# A nanobody against a dioxygenase LigB subunit

A single phenylalanine sits in a loop at this site, among many prolines and leucines and a few arginines. The surface belongs to the catalytic LigB subunit of an aromatic ring-opening dioxygenase from Streptosporangiaceae, and the binder is a 126-residue nanobody. All structures and binding effects described here are inferred by computation, not observed in experiments.

Target sequence: MIVAACCVPQTPLLLPGLTGGPVAEVEELRTAALAAAQTVVGQTLVGGGVNEIVVVGGAPRTGSYPADAPTPAGRLAPAPGRRPAPGSLPVPLAVGRSLLAGHPVLLTLQGVDEHASPRSCGELGHEIAARPGRIGLVVVGDGSARREEKAPGYVDPRALEADAAIGDALASADLPALAALNPGLCDDLLIRGRAAWQVLAAATESTSQTHGTSWTAHTLYGGAPFGVAYWSVTWLPHPTPQA

Starting nanobody: DVQLVESGGGLVQAGGSLRVSCAASGRTSSIFAMGWFRQAPGKEREFVAAILTIPSVAYYADSVKGRFTISRDSAKNTVYLQMNSLKPEDTAVYYCAAADDVSDGGLSDPGAYDYWGQGTQVTVSS

Co-folded model of the target and the binder:
């Protein structure tokens, strides 16, 4: 049963120590993302029984990664032209794990193929929601990287409208709108959160249908300080009225 | 795999400028950071600059800040290092590096990078 969810950025800017000293815009992103993740942890731990946090983020392939997956410690630089041993986590999962540091929770790192079909994302979301116990979701995803001239990709005039629709859907827990996101359009616009948000939509829909849960969204952050759209939002269950 | 090819190295007088480039090819879609390191004879390889691919944000070693600019052409999967106000101390082999997985080190740590080029020589004469 999904008992709380949040959506936070997948940007490597959220990784502590990756980029050096503080930048005000990054600190604002990090503060909101941490607050969203802490809300999910707190809501998940309120009940008794089995409690689990599932991080959902884009990966080269759909699959689970070990929660304690090692990252190579800094070593002497390899010889020029030789590849060092690969790291362990895709960036989105590393970001999600980093937001949960210091929390004694059962943690699963769930990768989803960034190009997975909406049907495949839906099946994964239903599977997660069917797991026993209380499940908190930490879903990492970024909006378009094609919003403006300073963005990493070419400006595409469709990017601002697409990001506005995604932001509205996240801010209102609009499950049909997230489920209907077009993979081709999202790929064209470099919207890398699409698959993860469709997993979220399916998991929370499955819980709503099985347990009668309604979702209230709270926006902690929305912006594009570096030409990429970022959101931090929480989805909490509505109290079900008693007769 | 990813292949990295540097170009643009050469000989330049102190106070001059030089631009080196690094073209990435192969399975580049998962690369989240690219960087430049340098190694002078008898010294350890040292960090020069790095740039994230998305968002496009740059970082510099203190020794080059204000003089060097790293930039990226996303259409060409190419990273540039514009080196201005060059000093004899900047003489080194300059290596391009790319990362597609997270490591415990920051972007200034050579261990954070999975792929490396063969290097290009930059020589600054006094």
């Amino acid at each position: 049963m999904i008992v709380a969810a949040c959506c936070v950025p997948q940007t490597p800017l959220l990784l502590p120590g990756l980029t050096g000293g503080p930048v005000a815009e990054v600190e604002e992103l990090r503060t909101a993302a941490l607050a969203a993740a802490q809300t999910v942890v707190g809501q998940t731990l309120v009940g008794g029984g089995v409690n689990e946090i599932v991080v959902v983020g884009g990966a080269p392939r759909t699959g689970s990664y070990p929660a304690d997956a090692p990252t190579p410690a800094g070593r002497l630089a390899p010889a020029p032209g030789r590849r060092p041993a690969p790291g362990s986590l895709p960036v989105p999962l590393a970001v999600g794990r980093s937001l949960l540091a210091g929390h004694p929770v059962l943690l699963t790192l769930q990768g989803v193929d960034e190009h997975a079909s909406p049907r495949s994302c839906g099946e994964l979301g239903h599977e997660i929601a069917a797991r026993p116990g209380r499940i908190g979701l930490v879903v990492v995803g970024d909006g378009s990287a094609r919003r403006e001239e300073k963005a990493p990709g070419y400006v595409d005039p469709r990017a601002l409208e697409a990001d506005a629709a995604i932001g509205d859907a996240l801010a209102s827990a609009d499950l049909p709108a997230l489920a209907a996101l077009n993979p081709g359009l999202c790929d064209d616009l470099l919207i890398r959160g699409r698959a993860a948000w469709q997993v979220l939509a399916a998991a929370t829909e499955s819980t709503s249908q099985t347990h009668g849960t309604s979702w209230t969204a709270h926006t902690l952050y929305g912006g594009a300080p570096f030409g990429v759209a970022y959101w931090s939002v929480t989805w909490l269950p509505h109290p079900t009225p008693q007769a | 795999d990813v292949q990295l090819v540097e170009s643009g190295g050469g000989l330049v007088q102190a106070g001059g400028s030089l631009r080196v480039s690094c073209a990435a090819s192969g399975r580049t879609s998962s690369i989240f950071a690219m960087g430049w390191f340098r190694q002078a004879p008898g010294k350890e390889r040292e960090f020069v600059a790095a740039i994230l691919t998305i968002p496009s944000v740059a970082y510099y070693a203190d020794s080059v800040k204000g003089r060097f600019t790293i930039s990226r052409d996303s259409a060409k999967n190419t990273v540039y290092l514009q080196m201005n106000s060059l000093k004899p101390e900047d003489t080194a082999v300059y290596y391009c590096a790319a990362a597609d997985d997270v490591s415990d080190g920051g972007l200034s740590d050579p261990g954070a990078y999975d792929y490396w080029g063969q290097g290009t020589q930059v020589t600054v004469s006094s």

Numbering runs sequentially along each chain and follows no antibody scheme. The phenylalanine is target F226, which meets the nanobody's CDR2, while CDR3 lies along the target's long, proline-rich loop. Each trial is compared with the baseline, the best design so far.

## Trial 1: D101T

Binder D101, in CDR3, rests against target G87. The change to threonine is predicted to be helpful, and it enters the baseline.

T101 packs against target S88 and L89, while binder P110 loses its contact with target A77. Threonine is uncharged and carries a methyl group, so it probably suits the neighboring leucine better than a carboxylate, which prefers to stay in water.

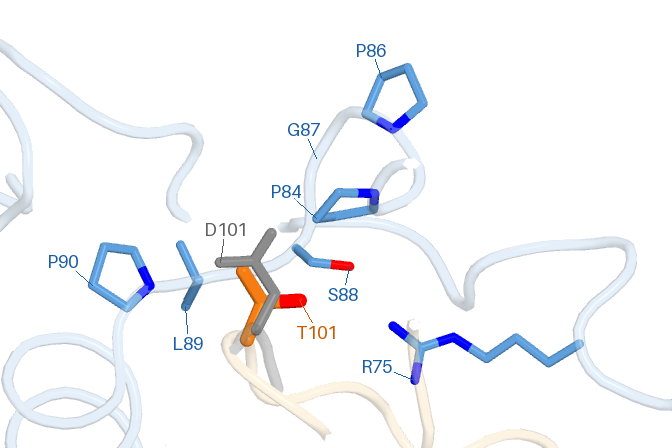
D101T, with the old side chain in gray, the new one in orange and target residues, including G87, S88 and L89, in blue. Dashes in these pictures mark polar contacts in a single prediction; the text counts only contacts that most of the models share.

## Trial 2: T101Q and Y113N

Both changes lie in CDR3, where T101 contacts target S88 and L89 and Y113 has no lasting contact with the target. The pair is predicted to be severely damaging, and the baseline stands.

The variant cannot be placed on the target with confidence. Glutamine may be too long for the spot that threonine fills, or Y113 may support the CDR3 loop from within. The trial does not separate these possibilities.

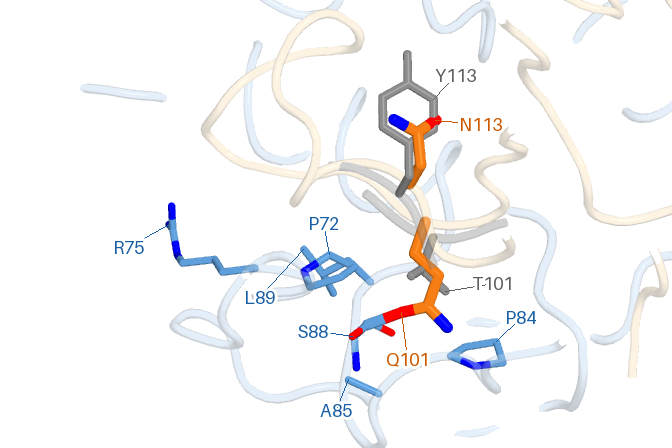
T101Q and Y113N, with target P72, R75, P84, S88 and L89.

## Trial 3: S30N and G111V

Binder S30, in CDR1, only grazes target P60, and G111, in CDR3, just reaches target R75. Together the changes are computed to be favorable, and both carry forward.

N30 still grazes P60, and V111 makes no consistent contact with the target, so the contacts do not explain the gain. Replacing a glycine might stiffen CDR3, but neither change can be credited alone.

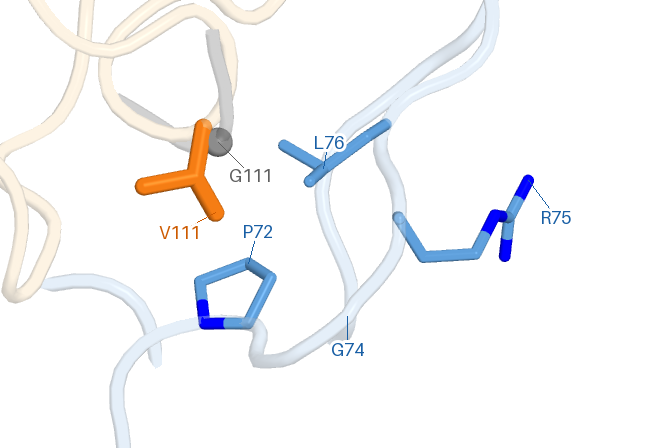
G111V, with target P72, G74, R75 and L76.

## Trial 4: Y59R

In CDR2, binder Y59 lies against target T19. With arginine in its place, the nanobody is predicted to bind much more weakly, and tyrosine stays.

No reliable pose emerges. The flat ring probably offers T19 a firm surface that a flexible, charged side chain cannot reproduce.

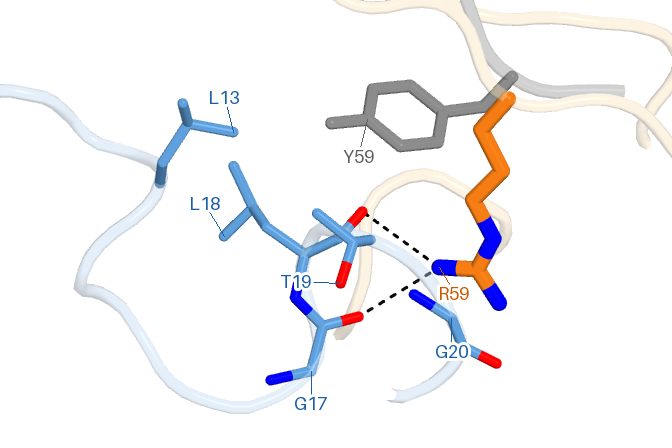
Y59R, with target L13, G17, L18, T19 and G20.

## Trial 5: S56A

Binder S56, in CDR2, brushes target P152. Alanine here is predicted to be neutral, so the baseline keeps serine.

A56 touches P152 just as lightly. The serine hydroxyl appears to contribute little, since a side chain of similar size does about as well without it.

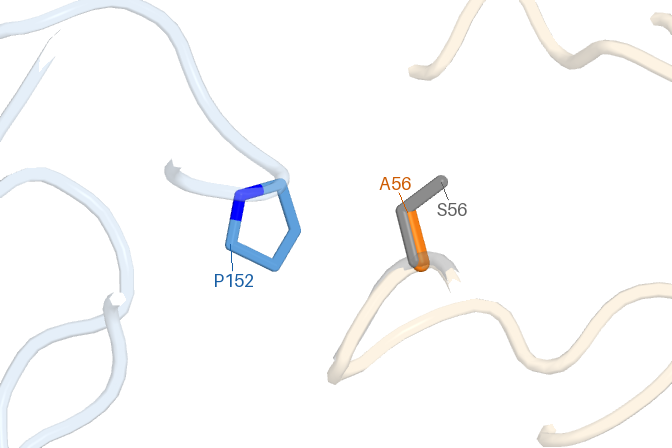
S56A, with target P152.

## Trial 6: L52M and V111R

Binder L52, in CDR2, nestles against P12 and L13 in a target helix, while V111, in CDR3, has no regular partner on the target. This combination is computed to be strongly unfavorable and is dropped.

The model finds no convincing arrangement for the complex. Methionine may fit the nonpolar patch less snugly than branched leucine, or R111 may bring positive charge too near target arginines such as R75. Either change, or both, could be responsible.

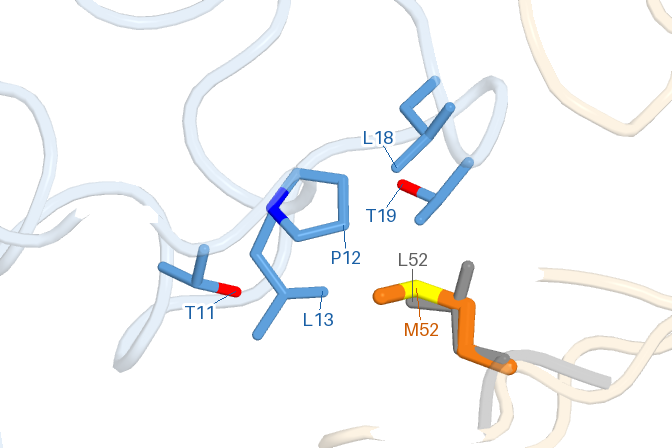
L52M, with target T11, P12, L13, L18 and T19.

## Trial 7: D104A

Binder D104, in CDR3, forms a hydrogen bond with target T71. Replacing it with alanine is predicted to be advantageous, and A104 joins the baseline.

The bond to T71 disappears, and the methyl group settles against target P72. Binder T101 also gains a hydrogen bond to target S88. The aspartate's bond may not have repaid the cost of drawing a charge out of water, whereas alanine is a natural match for a proline ring.

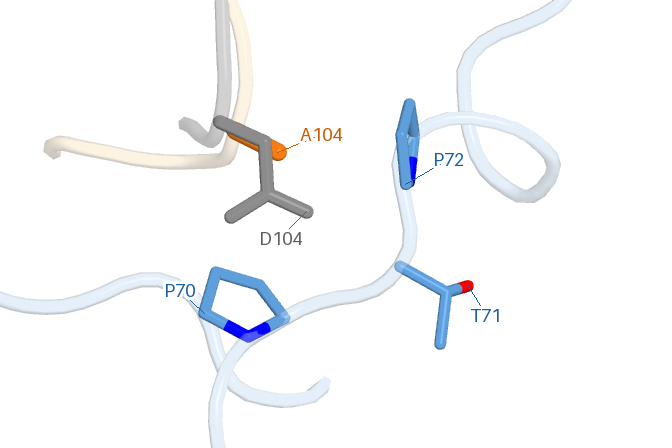
D104A, with target P70, T71 and P72.

## Trial 8: I54Y

Binder I54, in CDR2, sits against target A145. A tyrosine at this position is predicted to be highly deleterious, and isoleucine remains.

The variant has no dependable pose, so its contacts are unknown. A plausible reason is size: the space beside A145 may accept a compact aliphatic group but not a long aromatic ring tipped with a hydroxyl.

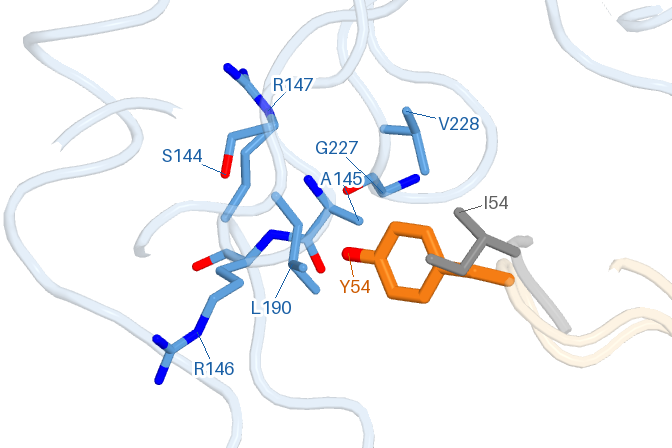
I54Y, overlaid on the earlier design's pose, with target S144, A145, R146, R147 and V228.

## Trial 9: Y115L

Binder Y115, at the end of CDR3, makes only glancing contact with target R82 and P84. The leucine variant is predicted to bind more tightly and becomes the baseline.

L115 packs against target G81 and R82, and new polar contacts appear around it. Binder D100 forms a salt bridge with target R82, and binder D114 and W116 make backbone-to-backbone hydrogen bonds with target R83 and G81, respectively. The smaller side chain probably lets the two chains approach closely enough to pair, so much of the benefit may come through its neighbors.

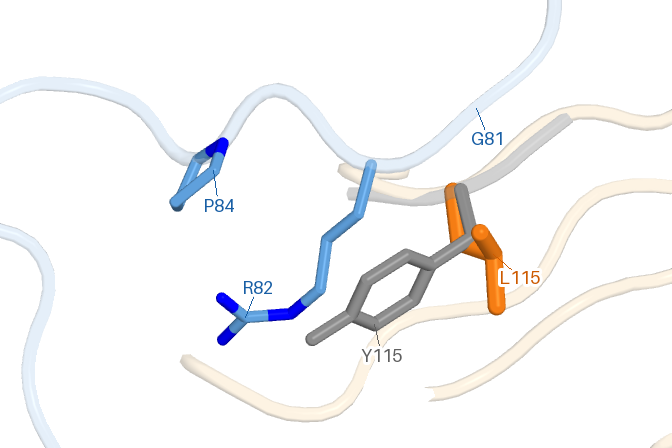
Y115L, with target G81, R82 and P84.

## Trial 10: P55S

Binder P55, in CDR2, contacts both L13 and F226 of the target. Serine is predicted to be very harmful here, and the baseline is unchanged.

The complex can no longer be modelled with confidence. Proline supplies a nonpolar ring and restricts the backbone of the turn, and a small polar residue probably gives up both advantages.

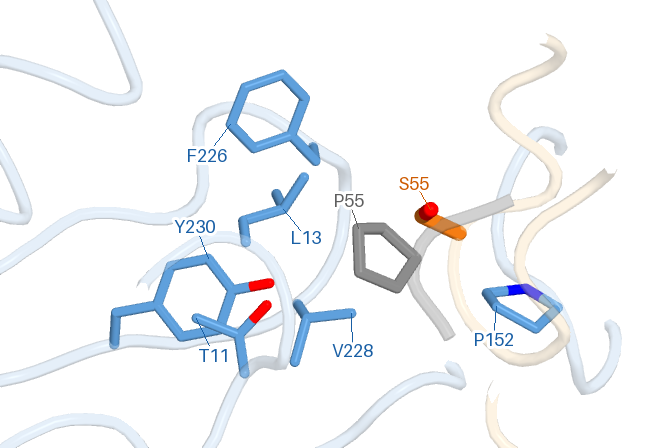
P55S, overlaid on the earlier design's pose, with target L13, P152, F226, V228 and Y230.

## Trial 11: Y59G

This change removes the side chain of binder Y59, the CDR2 partner of target T19. It is computed to be highly unfavorable and is not kept.

As with arginine, the pose is uncertain. A long charged residue and one with no side chain both fare poorly, which suggests that the ring matters, whether for covering T19 or for supporting the nanobody's own structure.

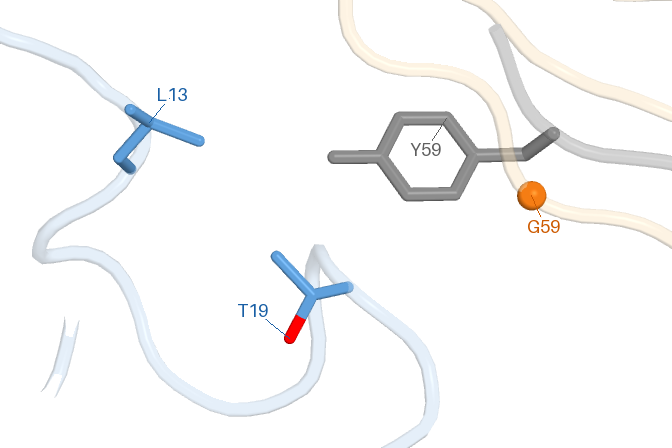
Y59G, with target L13 and T19.

## Trial 12: P55V

Valine replaces binder P55, the CDR2 residue that meets target L13 and F226. The predicted binding is far weaker, so proline is retained.

Again there is no trustworthy pose. Valine is nonpolar and close to proline in size, so hydrophobicity alone seems insufficient. Taken with the serine result, this points to the shape of the ring or its hold on the backbone.

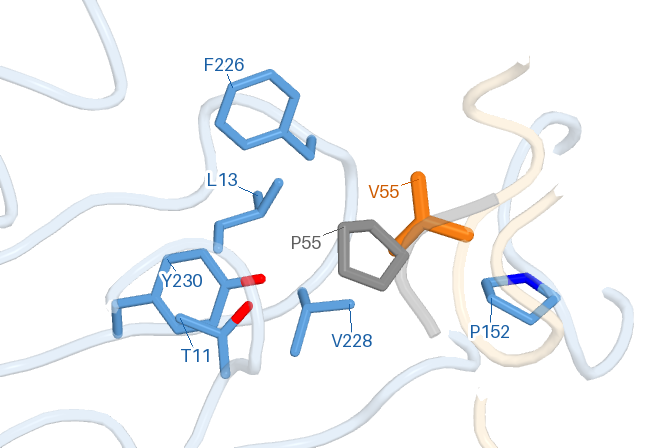
P55V, overlaid on the earlier design's pose, with target L13, P152, F226, V228 and Y230.

## Trial 13: L107I and D114W

In CDR3, binder L107 packs against target L18 and shares a backbone hydrogen bond with it. Binder D114 bonds to the backbone of target R83 and rests on P84. The two changes together are predicted to be very damaging, and neither is adopted.

The pose shifts. I107 still contacts L18 and W114 lies against R83 and P84, but both backbone bonds are gone. So are the salt bridge from binder D100 to R82 and the contacts of binder T101 with S88 and L89. Binder V57, Y59 and T101 find new packing on target L13, L18 and P72, respectively, which apparently does not compensate. Tryptophan's bulk or isoleucine's branching near the backbone could each disturb the alignment.

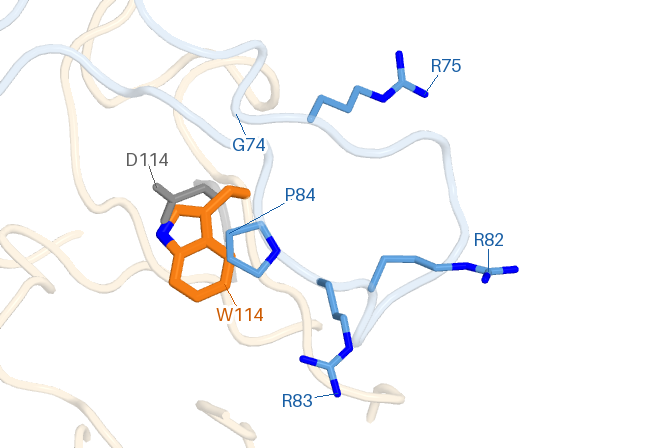
D114W, with target G74, R75, R82, R83 and P84.

## Trial 14: S56G

Binder S56, in CDR2, has only its light contact with target P152. Glycine is predicted to be strongly deleterious, and serine stays.

G56 still skims P152, so the contacts give no explanation. Since alanine is predicted to be tolerated, the missing hydroxyl is an unlikely cause. Glycine may instead loosen the turn that positions binder I54 and P55.

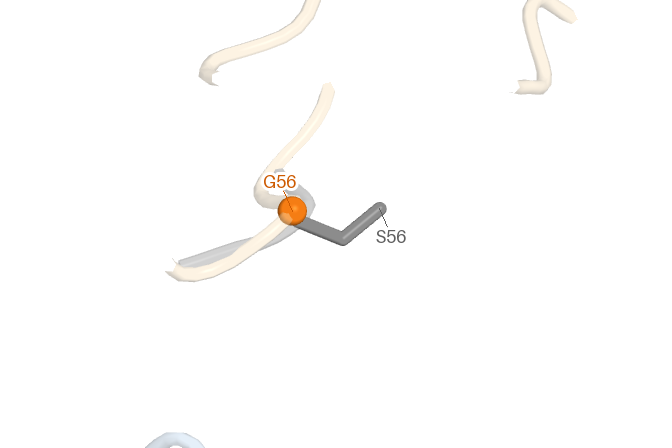
S56G, with no target residue close enough to be drawn.

## The best design

The best design is the baseline from trial 9, carrying S30N, D101T, D104A, G111V and Y115L. It is predicted to bind far more tightly than the starting nanobody, and its interface is modelled with confidence.

Final nanobody: DVQLVESGGGLVQAGGSLRVSCAASGRTSNIFAMGWFRQAPGKEREFVAAILTIPSVAYYADSVKGRFTISRDSAKNTVYLQMNSLKPEDTAVYYCAAADTVSAGGLSDPVAYDLWGQGTQVTVSS

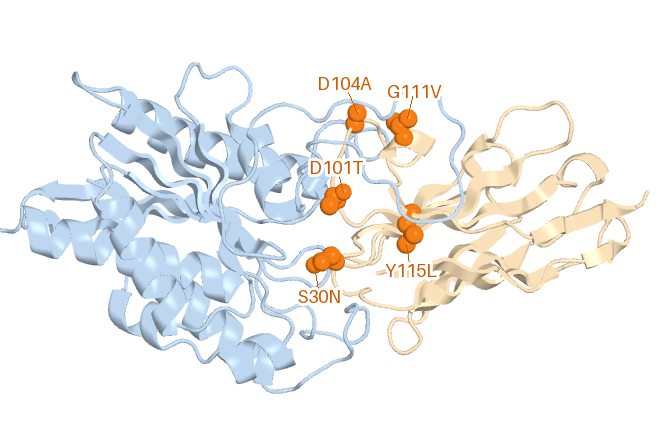
The whole final complex, with the target in pale blue, the binder in pale orange and side chains that differ from the start as orange spheres.

## What this target wants from a binder

The predictions favor closely fitted nonpolar side chains around target P12, L13 and F226. Binder F32 covers P12 and V91, L52 meets P12 and L13, and P55 contacts L13 and F226. Nearby, they favor a compact aliphatic residue at binder position 54 against A145 and P152, a small residue other than glycine at 56, and tyrosine at 59 against T19.

Along CDR3, they favor modest side chains that let the backbones meet: threonine at 101 beside target S88 and L89, alanine at 104, and leucine at 115 against G81 and R82. Binder D100 supplies the negative charge for R82, and V102 fills the patch formed by target L15, V91 and A94. Backbone hydrogen bonds join binder V102, L107, D114 and W116 to target L89, L18, R83 and G81, respectively, though V102, D100 and W116 are never varied.

The predictions disfavor tyrosine at binder positions 54 and 115, serine or valine at 55, glycine at 56, arginine or glycine at 59, and aspartate at 101 or 104. They also count against T101Q with Y113N, L52M with V111R, and L107I with D114W, but only as pairs.